The binder covered an exposed strand of a domain from a collagen alpha-1(XII) chain-like protein of Eupercaria, along with nearby loops and part of another strand.

Target: PLSAAKNMNVYDETSTTMKVTWGAAEGATGYMMLYRATNATEPQLEQEIRVGGEVTNVQLVQLTPRTAYSISLYALHGEAASDALEGTGVT

Starting binder, an 81-residue miniprotein: SLFSERNVVLVTATSAEEAIALLEDLLRRTEDPELRAAIEEVLRILRRSRRPNRPRVITIIFTKDGREYQLQVAIQPRPPQ

The two are predicted to dock like this:
Amino acid sequence: PLSAAKNMNVYDETSTTMKVTWGAAEGATGYMMLYRATNATEPQLEQEIRVGGEVTNVQLVQLTPRTAYSISLYALHGEAASDALEGTGVT
Amino acid sequence: SLFSERNVVLVTATSAEEAIALLEDLLRRTEDPELRAAIEEVLRILRRSRRPNRPRVITIIFTKDGREYQLQVAIQPRPPQ
Repeated sequence: PLSAAKNMNVYDETSTTMKVTWGAAEGATGYMMLYRATNATEPQLEQEIRVGGEVTNVQLVQLTPRTAYSISLYALHGEAASDALEGTGVT
Repeated sequence: SLFSERNVVLVTATSAEEAIALLEDLLRRTEDPELRAAIEEVLRILRRSRRPNRPRVITIIFTKDGREYQLQVAIQPRPPQ
């Protein structure tokens, strides 16, 4: 089983941004974060962010105000992905 | 201000095929190794995608000389007529 990220924390929310931190996954070569609005009545464009394995913090930008977002974070071990770490944030 | 637009490279395409062509051209014209690596990562993602033309935005965040940069690639198919 591939080591997954842990302990997601969403903080410093503004009307259009939020910051996300997480505990590192042992051996990860990178992380993939997927996020989308969860309270929209229509499908939203899924956003995908990729960062290096040394990174455990990112800021989400250009978000819609007063909107809840579902966040899924995968630790990458080369080409393979761990199980997701799930979280939510609200602008 | 949280992020500067000056640190973002944006590629917008109406299909994965168009995005790949644009990225390949950008790769040929870019000498910066960090940006080249980011471009190559998106190319790998698009070439392996099962549904390559779905609407999506892929962002690669990388560091160059202590500064944070982003490569953003958006696939925005044209609406049906």

At the start, the binder's third strand paired with the target's backbone at E48 and R50. Its second helix lay over the target's charged side chains, forming salt bridges to R50 and E79, while its first strand reached the target's Q59 and V61. All structures and changes in binding described here were computed, not measured. Each trial edited the parent, meaning the best design up to that point.

## Trial 1: F3I and R48L

F3, in the binder's first strand, had packed on the target's V61, and R48, in the second helix, had formed a salt bridge with the target's E79. With F3I and R48L, the design was predicted to bind much worse, and no reliable complex emerged. Leucine cannot pair with a carboxylate, so losing the bridge was a plausible cause, although the edits were not separated.

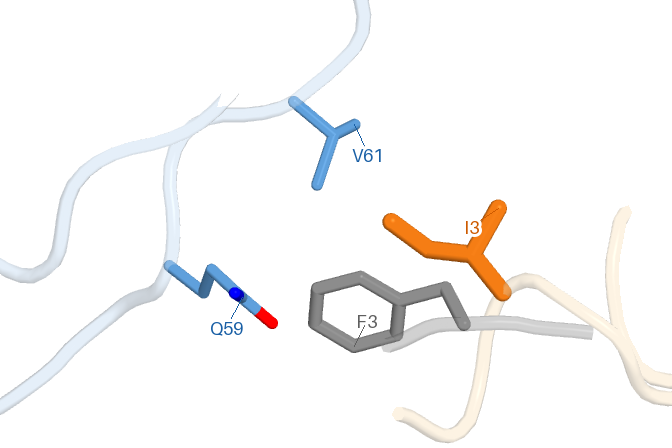
F3I beside the target's Q59 and V61, with the old side chain gray, the new one orange and target residues blue, as in the other close-ups. Dashes in these pictures mark polar contacts in a single prediction; some don't hold up in repeat predictions, and the text doesn't count them.

## Trial 2: I45W and P55Y

I45W replaced a helix residue that rested on the target's R50, and P55Y a loop proline against the target's L45. Predicted affinity was far lower, with the binder's placement uncertain. Either large ring may have crowded the interface, and removing proline may also have loosened the loop leading into the pairing strand.

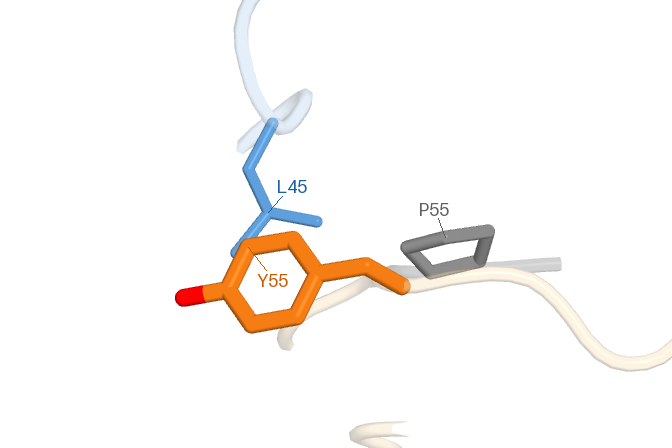
P55Y near the target's L45, with the variant laid onto the parent's pose.

## Trial 3: L2R and F3L

L2R and F3L changed the first-strand residues lying against the target's Q59 and V61, respectively. Predicted binding was essentially unchanged, and the parent was kept. Neither new side chain held a steady contact, which suggested that this corner contributed little. It also pointed suspicion toward R48L in trial 1, though F3I itself could not be cleared.

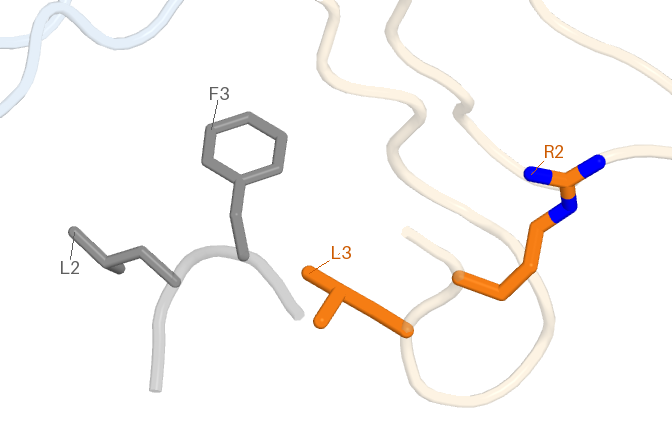
L2R and F3L, with the old binder laid onto the new pose and no target residue near enough to draw.

## Trial 4: L2E, E41K and I61L

L2E altered the contact with the target's Q59, and E41K reversed a helix charge paired with the target's R50. I61L changed a strand residue that packed on the target's I49 and V51 and made a backbone hydrogen bond to R50. The predicted effect was strongly negative, leaving no dependable pose. Lysine would probably repel R50, and leucine may have fitted the hydrophobic patch less well than the beta-branched isoleucine.

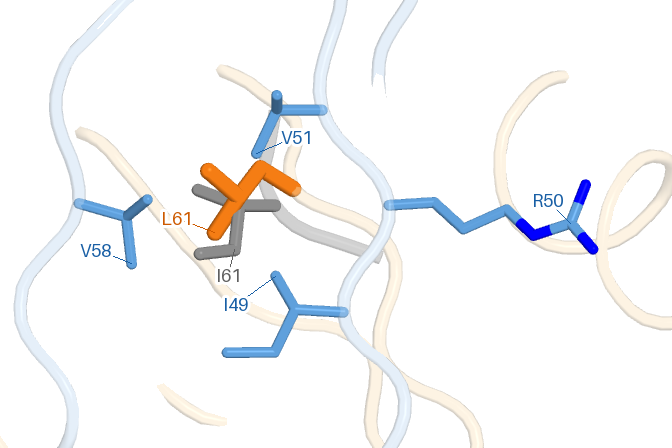
I61L among the target's I49, R50, V51 and V58, with the variant laid onto the parent's pose.

## Trial 5: R54H and I60V

R54H changed a loop residue with no steady target contact, and I60V shortened a strand residue packed on the target's R50. This design was predicted to bind better and became the parent. H54 brushed the target's E46, while V60 stayed against R50. Valine presumably preserved the strand's shape with less bulk, but these small contact changes did not reveal which edit helped.

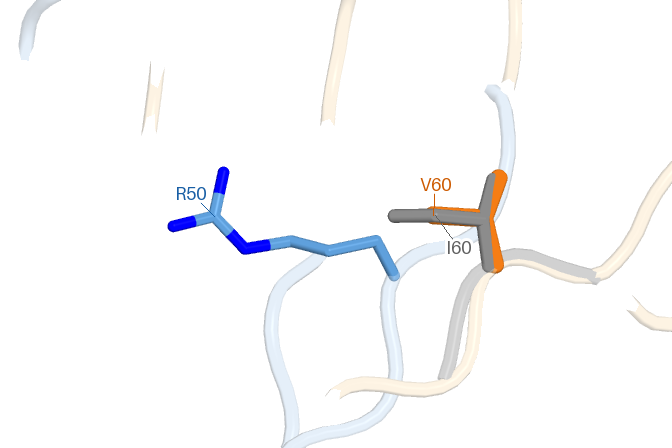
I60V next to the target's R50.

## Trial 6: R44K, I58K and V60E

In the new parent, the helix residue R44 formed a salt bridge with the target's E79, while I58 grazed the target's E48 and V60 lay on R50. R44K, I58K and V60E together gave a much lower predicted affinity and no credible complex. The new strand charges looked complementary to E48 and R50, but they replaced two beta-branched residues that may have supported the strand and its packing against the helix. R44K could also have contributed.

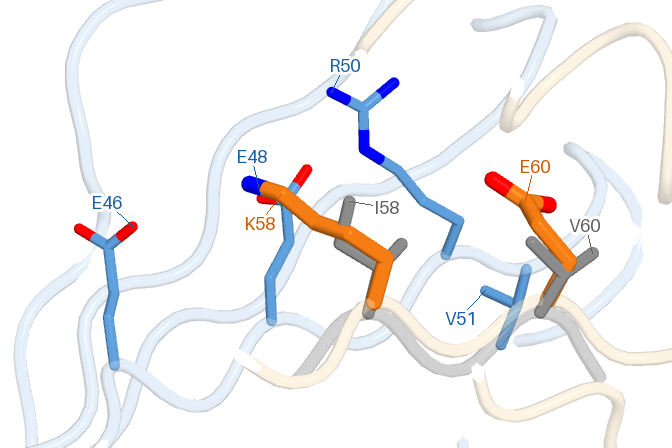
I58K and V60E near the target's E46, E48, R50 and V51, with the variant laid onto the parent's pose.

## Trial 7: P55Y and V57R

P55Y changed the proline that lightly touched the target's L45 and E46. V57R replaced a valine that packed on the target's L45 and Q47 and made backbone hydrogen bonds to E46 and E48. The variant was predicted to bind far worse and could not be placed with confidence. A long, charged arginine probably suited this compact site poorly, although P55Y had now appeared in two steep losses.

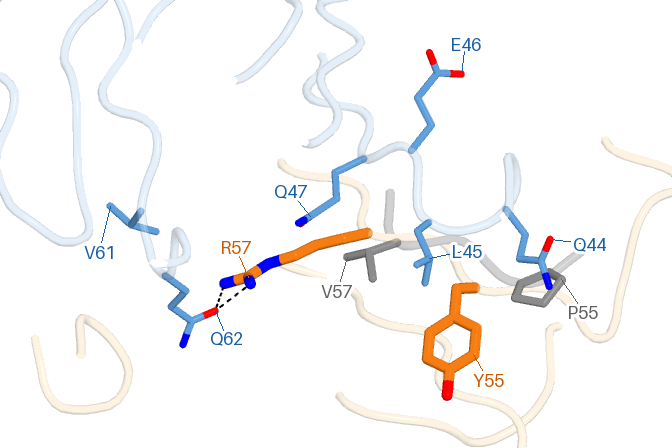
V57R and P55Y with target residues including L45, E46 and Q47.

## Trial 8: R44K, P55M and T59E

R44K altered the bridge to the target's E79, and P55M the light contact with L45 and E46. T59E changed the middle of the pairing strand, where threonine packed on the target's I49 and bonded through its backbone to E48 and R50. The predicted effect was large and negative, with no trustworthy pose. Glutamate favors strands less than threonine and would put a charge beside I49, though either companion edit might have been responsible.

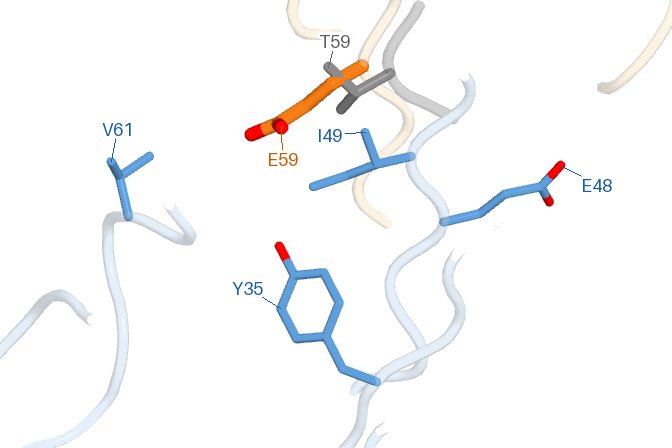
T59E with the target's Y35, E48, I49 and V61.

## Trial 9: R44K and I75L

R44K shortened the side chain bridging to the target's E79, and I75L changed a fourth-strand residue at the fringe of the target's L45. Predicted affinity was much lower. Yet K44 still made the salt bridge and L75 still skimmed L45, so the contacts did not explain the loss. Every variant carrying R44K had fared badly, hinting that arginine's broader hydrogen-bonding group mattered, but that edit was never tested alone.

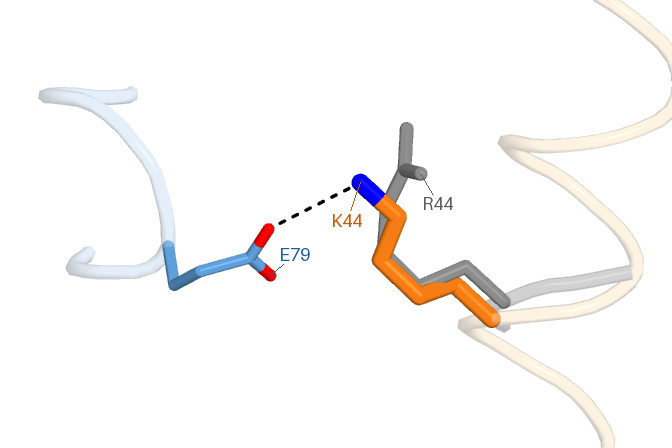
R44K and the target's E79.

## Trial 10: T59I and I75T

T59I removed the hydroxyl from the strand residue against the target's I49, and I75T added one at the slight contact with the target's L45. The design was predicted to bind much worse, and its docking was unresolved. Isoleucine suits strands, so strand preference alone could not account for this. Position 59 may have had little spare room, or I75 may have been needed for the binder's own packing.

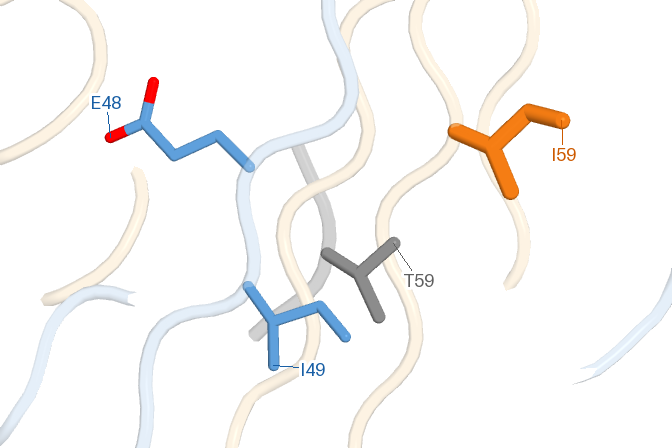
T59I near the target's E48 and I49, with the variant laid onto the parent's pose.

## Trial 11: A21R, I45H and Y69L

I45H changed the helix residue packed on the target's R50. A21R, in the first helix, and Y69L, in the fourth strand, changed residues without steady target contacts. Predicted affinity was higher, and all three edits were carried forward.

H45 still packed on R50 but also hydrogen-bonded to both E48 and R50. Meanwhile the binder's R56 gave up its salt bridge with E48 and settled against E46. Histidine can both donate and accept hydrogen bonds, which would suit this oppositely charged pair and made I45H the likeliest contributor, though not an isolated one.

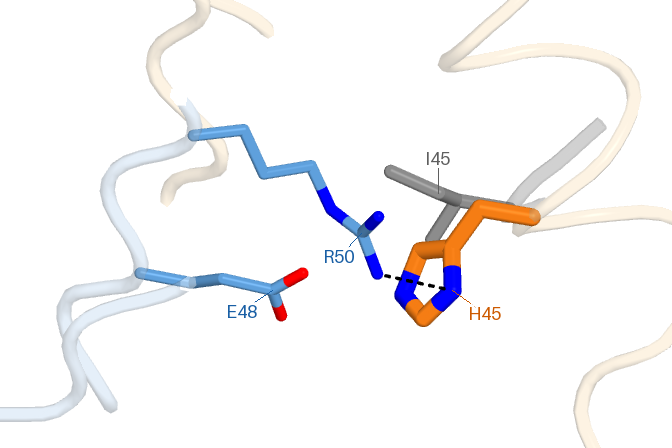
I45H with the target's E48 and R50.

## Trial 12: E17R and L43I

E17R lay in the first helix and L43I in the second, and neither original residue steadily touched the target. The predicted effect was positive, making this design the parent. The new residues made no steady contact either, so the interface offered no explanation. A change in helix packing or overall charge was possible.

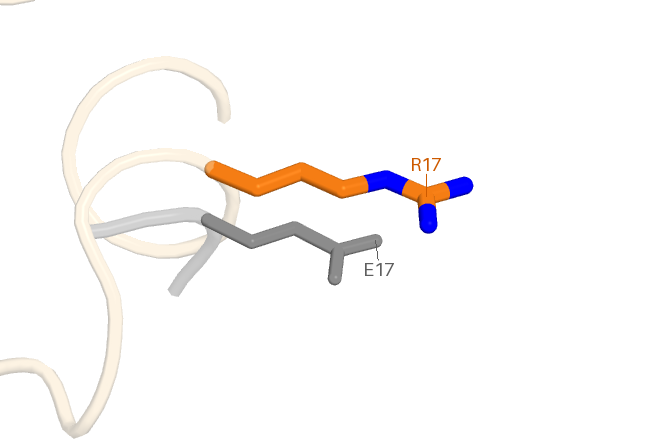
E17R, with no target residue near enough to draw.

## Trial 13: R44E, R48L and P55K

R44E and R48L removed both arginines that bridged to the target's E79, while P55K replaced the proline grazing L45 and E46. The variant was predicted to bind far worse. E44 now sat close to the like-charged E79, L48 merely packed on it, and K55 lay against L45. The binder's R56 also lost its contact with E46, and V57 lost its backbone bond to E46 and its packing on Q47. Trading attraction for repulsion at E79 probably hurt, as may the frayed strand pairing.

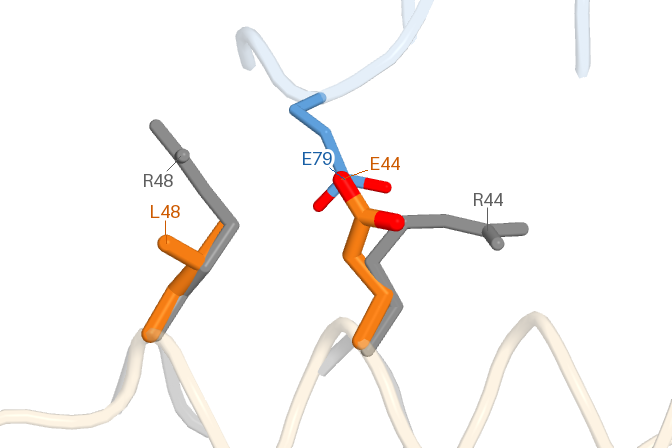
R44E and R48L around the target's E79.

## Trial 14: H45Q and R48G

H45Q replaced the histidine bonded to the target's E48 and R50, and R48G removed a side chain that packed on and bridged to E79. Predicted affinity was far lower, and no convincing arrangement was found. Glutamine can hydrogen-bond but lacks histidine's rigid ring, while glycine forfeits the bridge and tends to weaken helices. Either could have contributed.

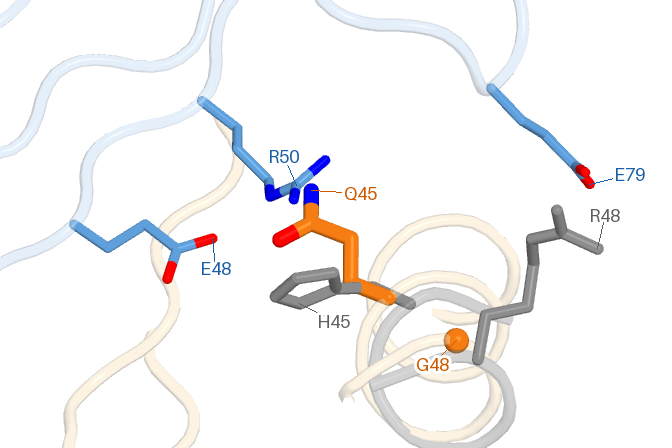
H45Q and R48G near the target's E48, R50 and E79, with the variant laid onto the parent's pose.

## Trial 15: H45V, P52E and H54L

H45V again changed the partner of the target's E48 and R50. In the loop, P52E replaced a residue with no steady contact, and H54L one that now packed on the target's E46. This design was predicted to bind worse.

V45 kept the packing on R50 without the hydrogen bonds, and neither E52 nor L54 held a contact. The binder's R51 gained a salt bridge to E46, but R56's packing and V57's backbone bond there disappeared. The new bridge apparently did not make up for the losses.

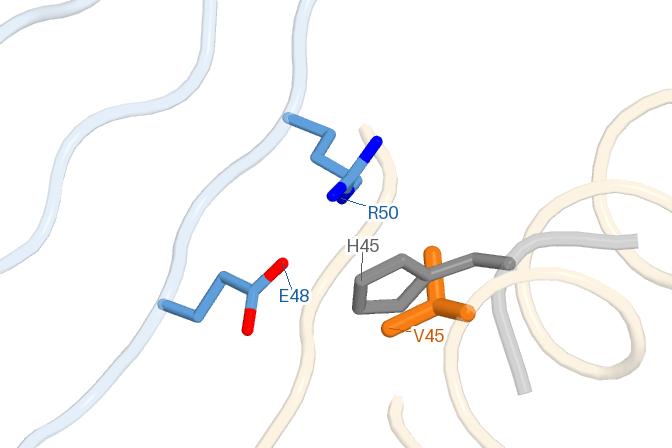
H45V beside the target's E48 and R50.

## Trial 16: V57I, T59V and V60M

V57I, T59V and V60M all fell in the pairing strand. V57 had packed on the target's L45 and Q47 and V60 on R50, while the backbones of V57 and T59 bonded to E46, E48 and R50. The predicted effect was sharply negative, with no well-defined complex. Added bulk at 57 or 60 may have disturbed a close fit. Since valine is about the size of threonine, any cost at 59 would more likely reflect the missing hydroxyl.

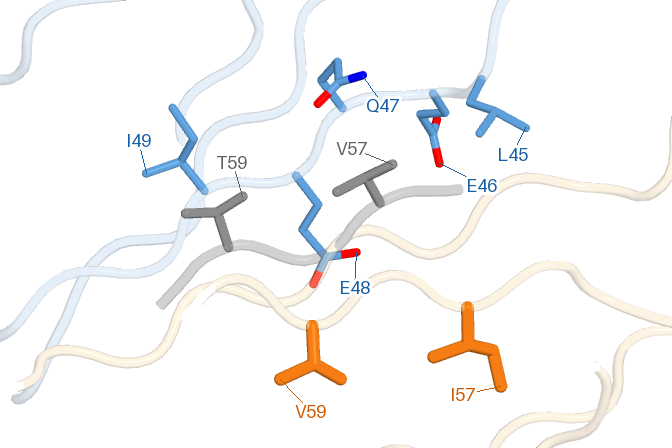
V57I and T59V along the target's L45 to I49, with the variant laid onto the parent's pose.

## Trial 17: L2F, H45A and H54I

L2F changed a residue that no longer touched the target steadily. H45A removed the ring bonded to the target's E48 and R50, and H54I replaced the one against E46. Predicted affinity was lower. F2 made no steady contact, A45 scarcely reached R50, and I54 still packed on E46. The binder's R56 gained a salt bridge to E46, while V57 lost its packing on Q47. As in trial 15, the lost hydrogen bonds at 45 were a likely cause, but both trials also replaced H54.

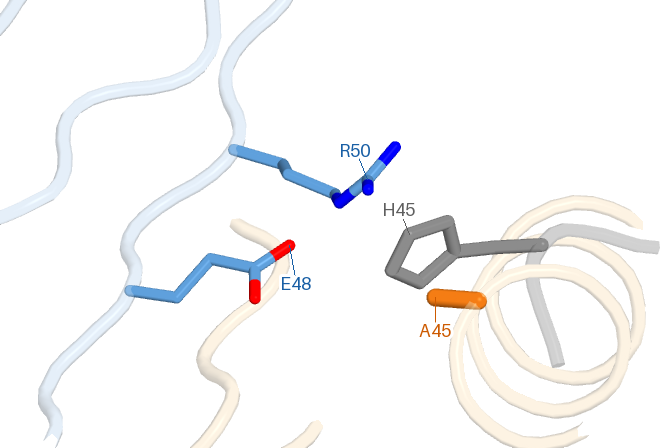
H45A near the target's E48 and R50.

## The resulting design

The best design came from trial 12 and carried E17R, A21R, L43I, I45H, R54H, I60V and Y69L. It was predicted to bind far better than the starting binder, with a confidently modelled interface.

Final sequence: SLFSERNVVLVTATSAREAIRLLEDLLRRTEDPELRAAIEEVIRHLRRSRRPNHPRVITVIFTKDGRELQLQVAIQPRPPQ

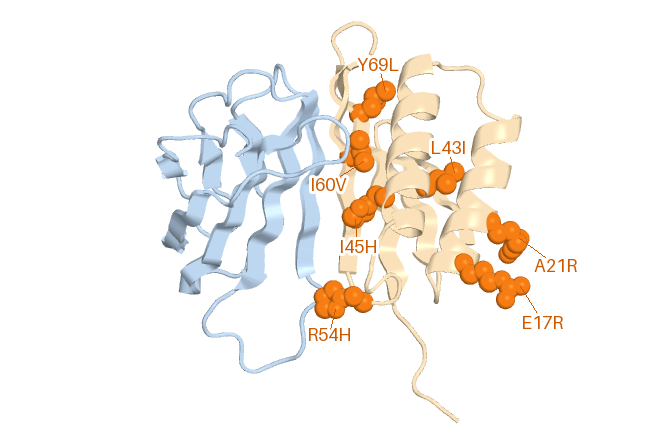
The whole final complex, with the target pale blue, the binder pale orange and side chains that differ from the start as orange spheres.

## What this target wanted

The predictions favored a binder strand paired with the target's backbone at E46, E48 and R50, built from compact, beta-branched residues: V57 against L45 and Q47, I58 on E48, threonine at 59, V60 on R50, and I61 against I49 and V51. Over that strand, they favored a helix matching the target's charges, with E41 for R50, arginines at 44 and 48 for E79, and H45 hydrogen-bonding to E48 and R50. The binder's H54 and R56 covered E46, whereas its first-strand contacts seemed dispensable.

Because edits always came in groups, these preferences remained inferences. The predictions argued against adding charge or bulk to the pairing strand, replacing P55 or I75, exchanging H45 for a nonpolar residue, and removing or reversing the charges facing R50 and E79. Even conservative-looking swaps at this interface accompanied large predicted losses.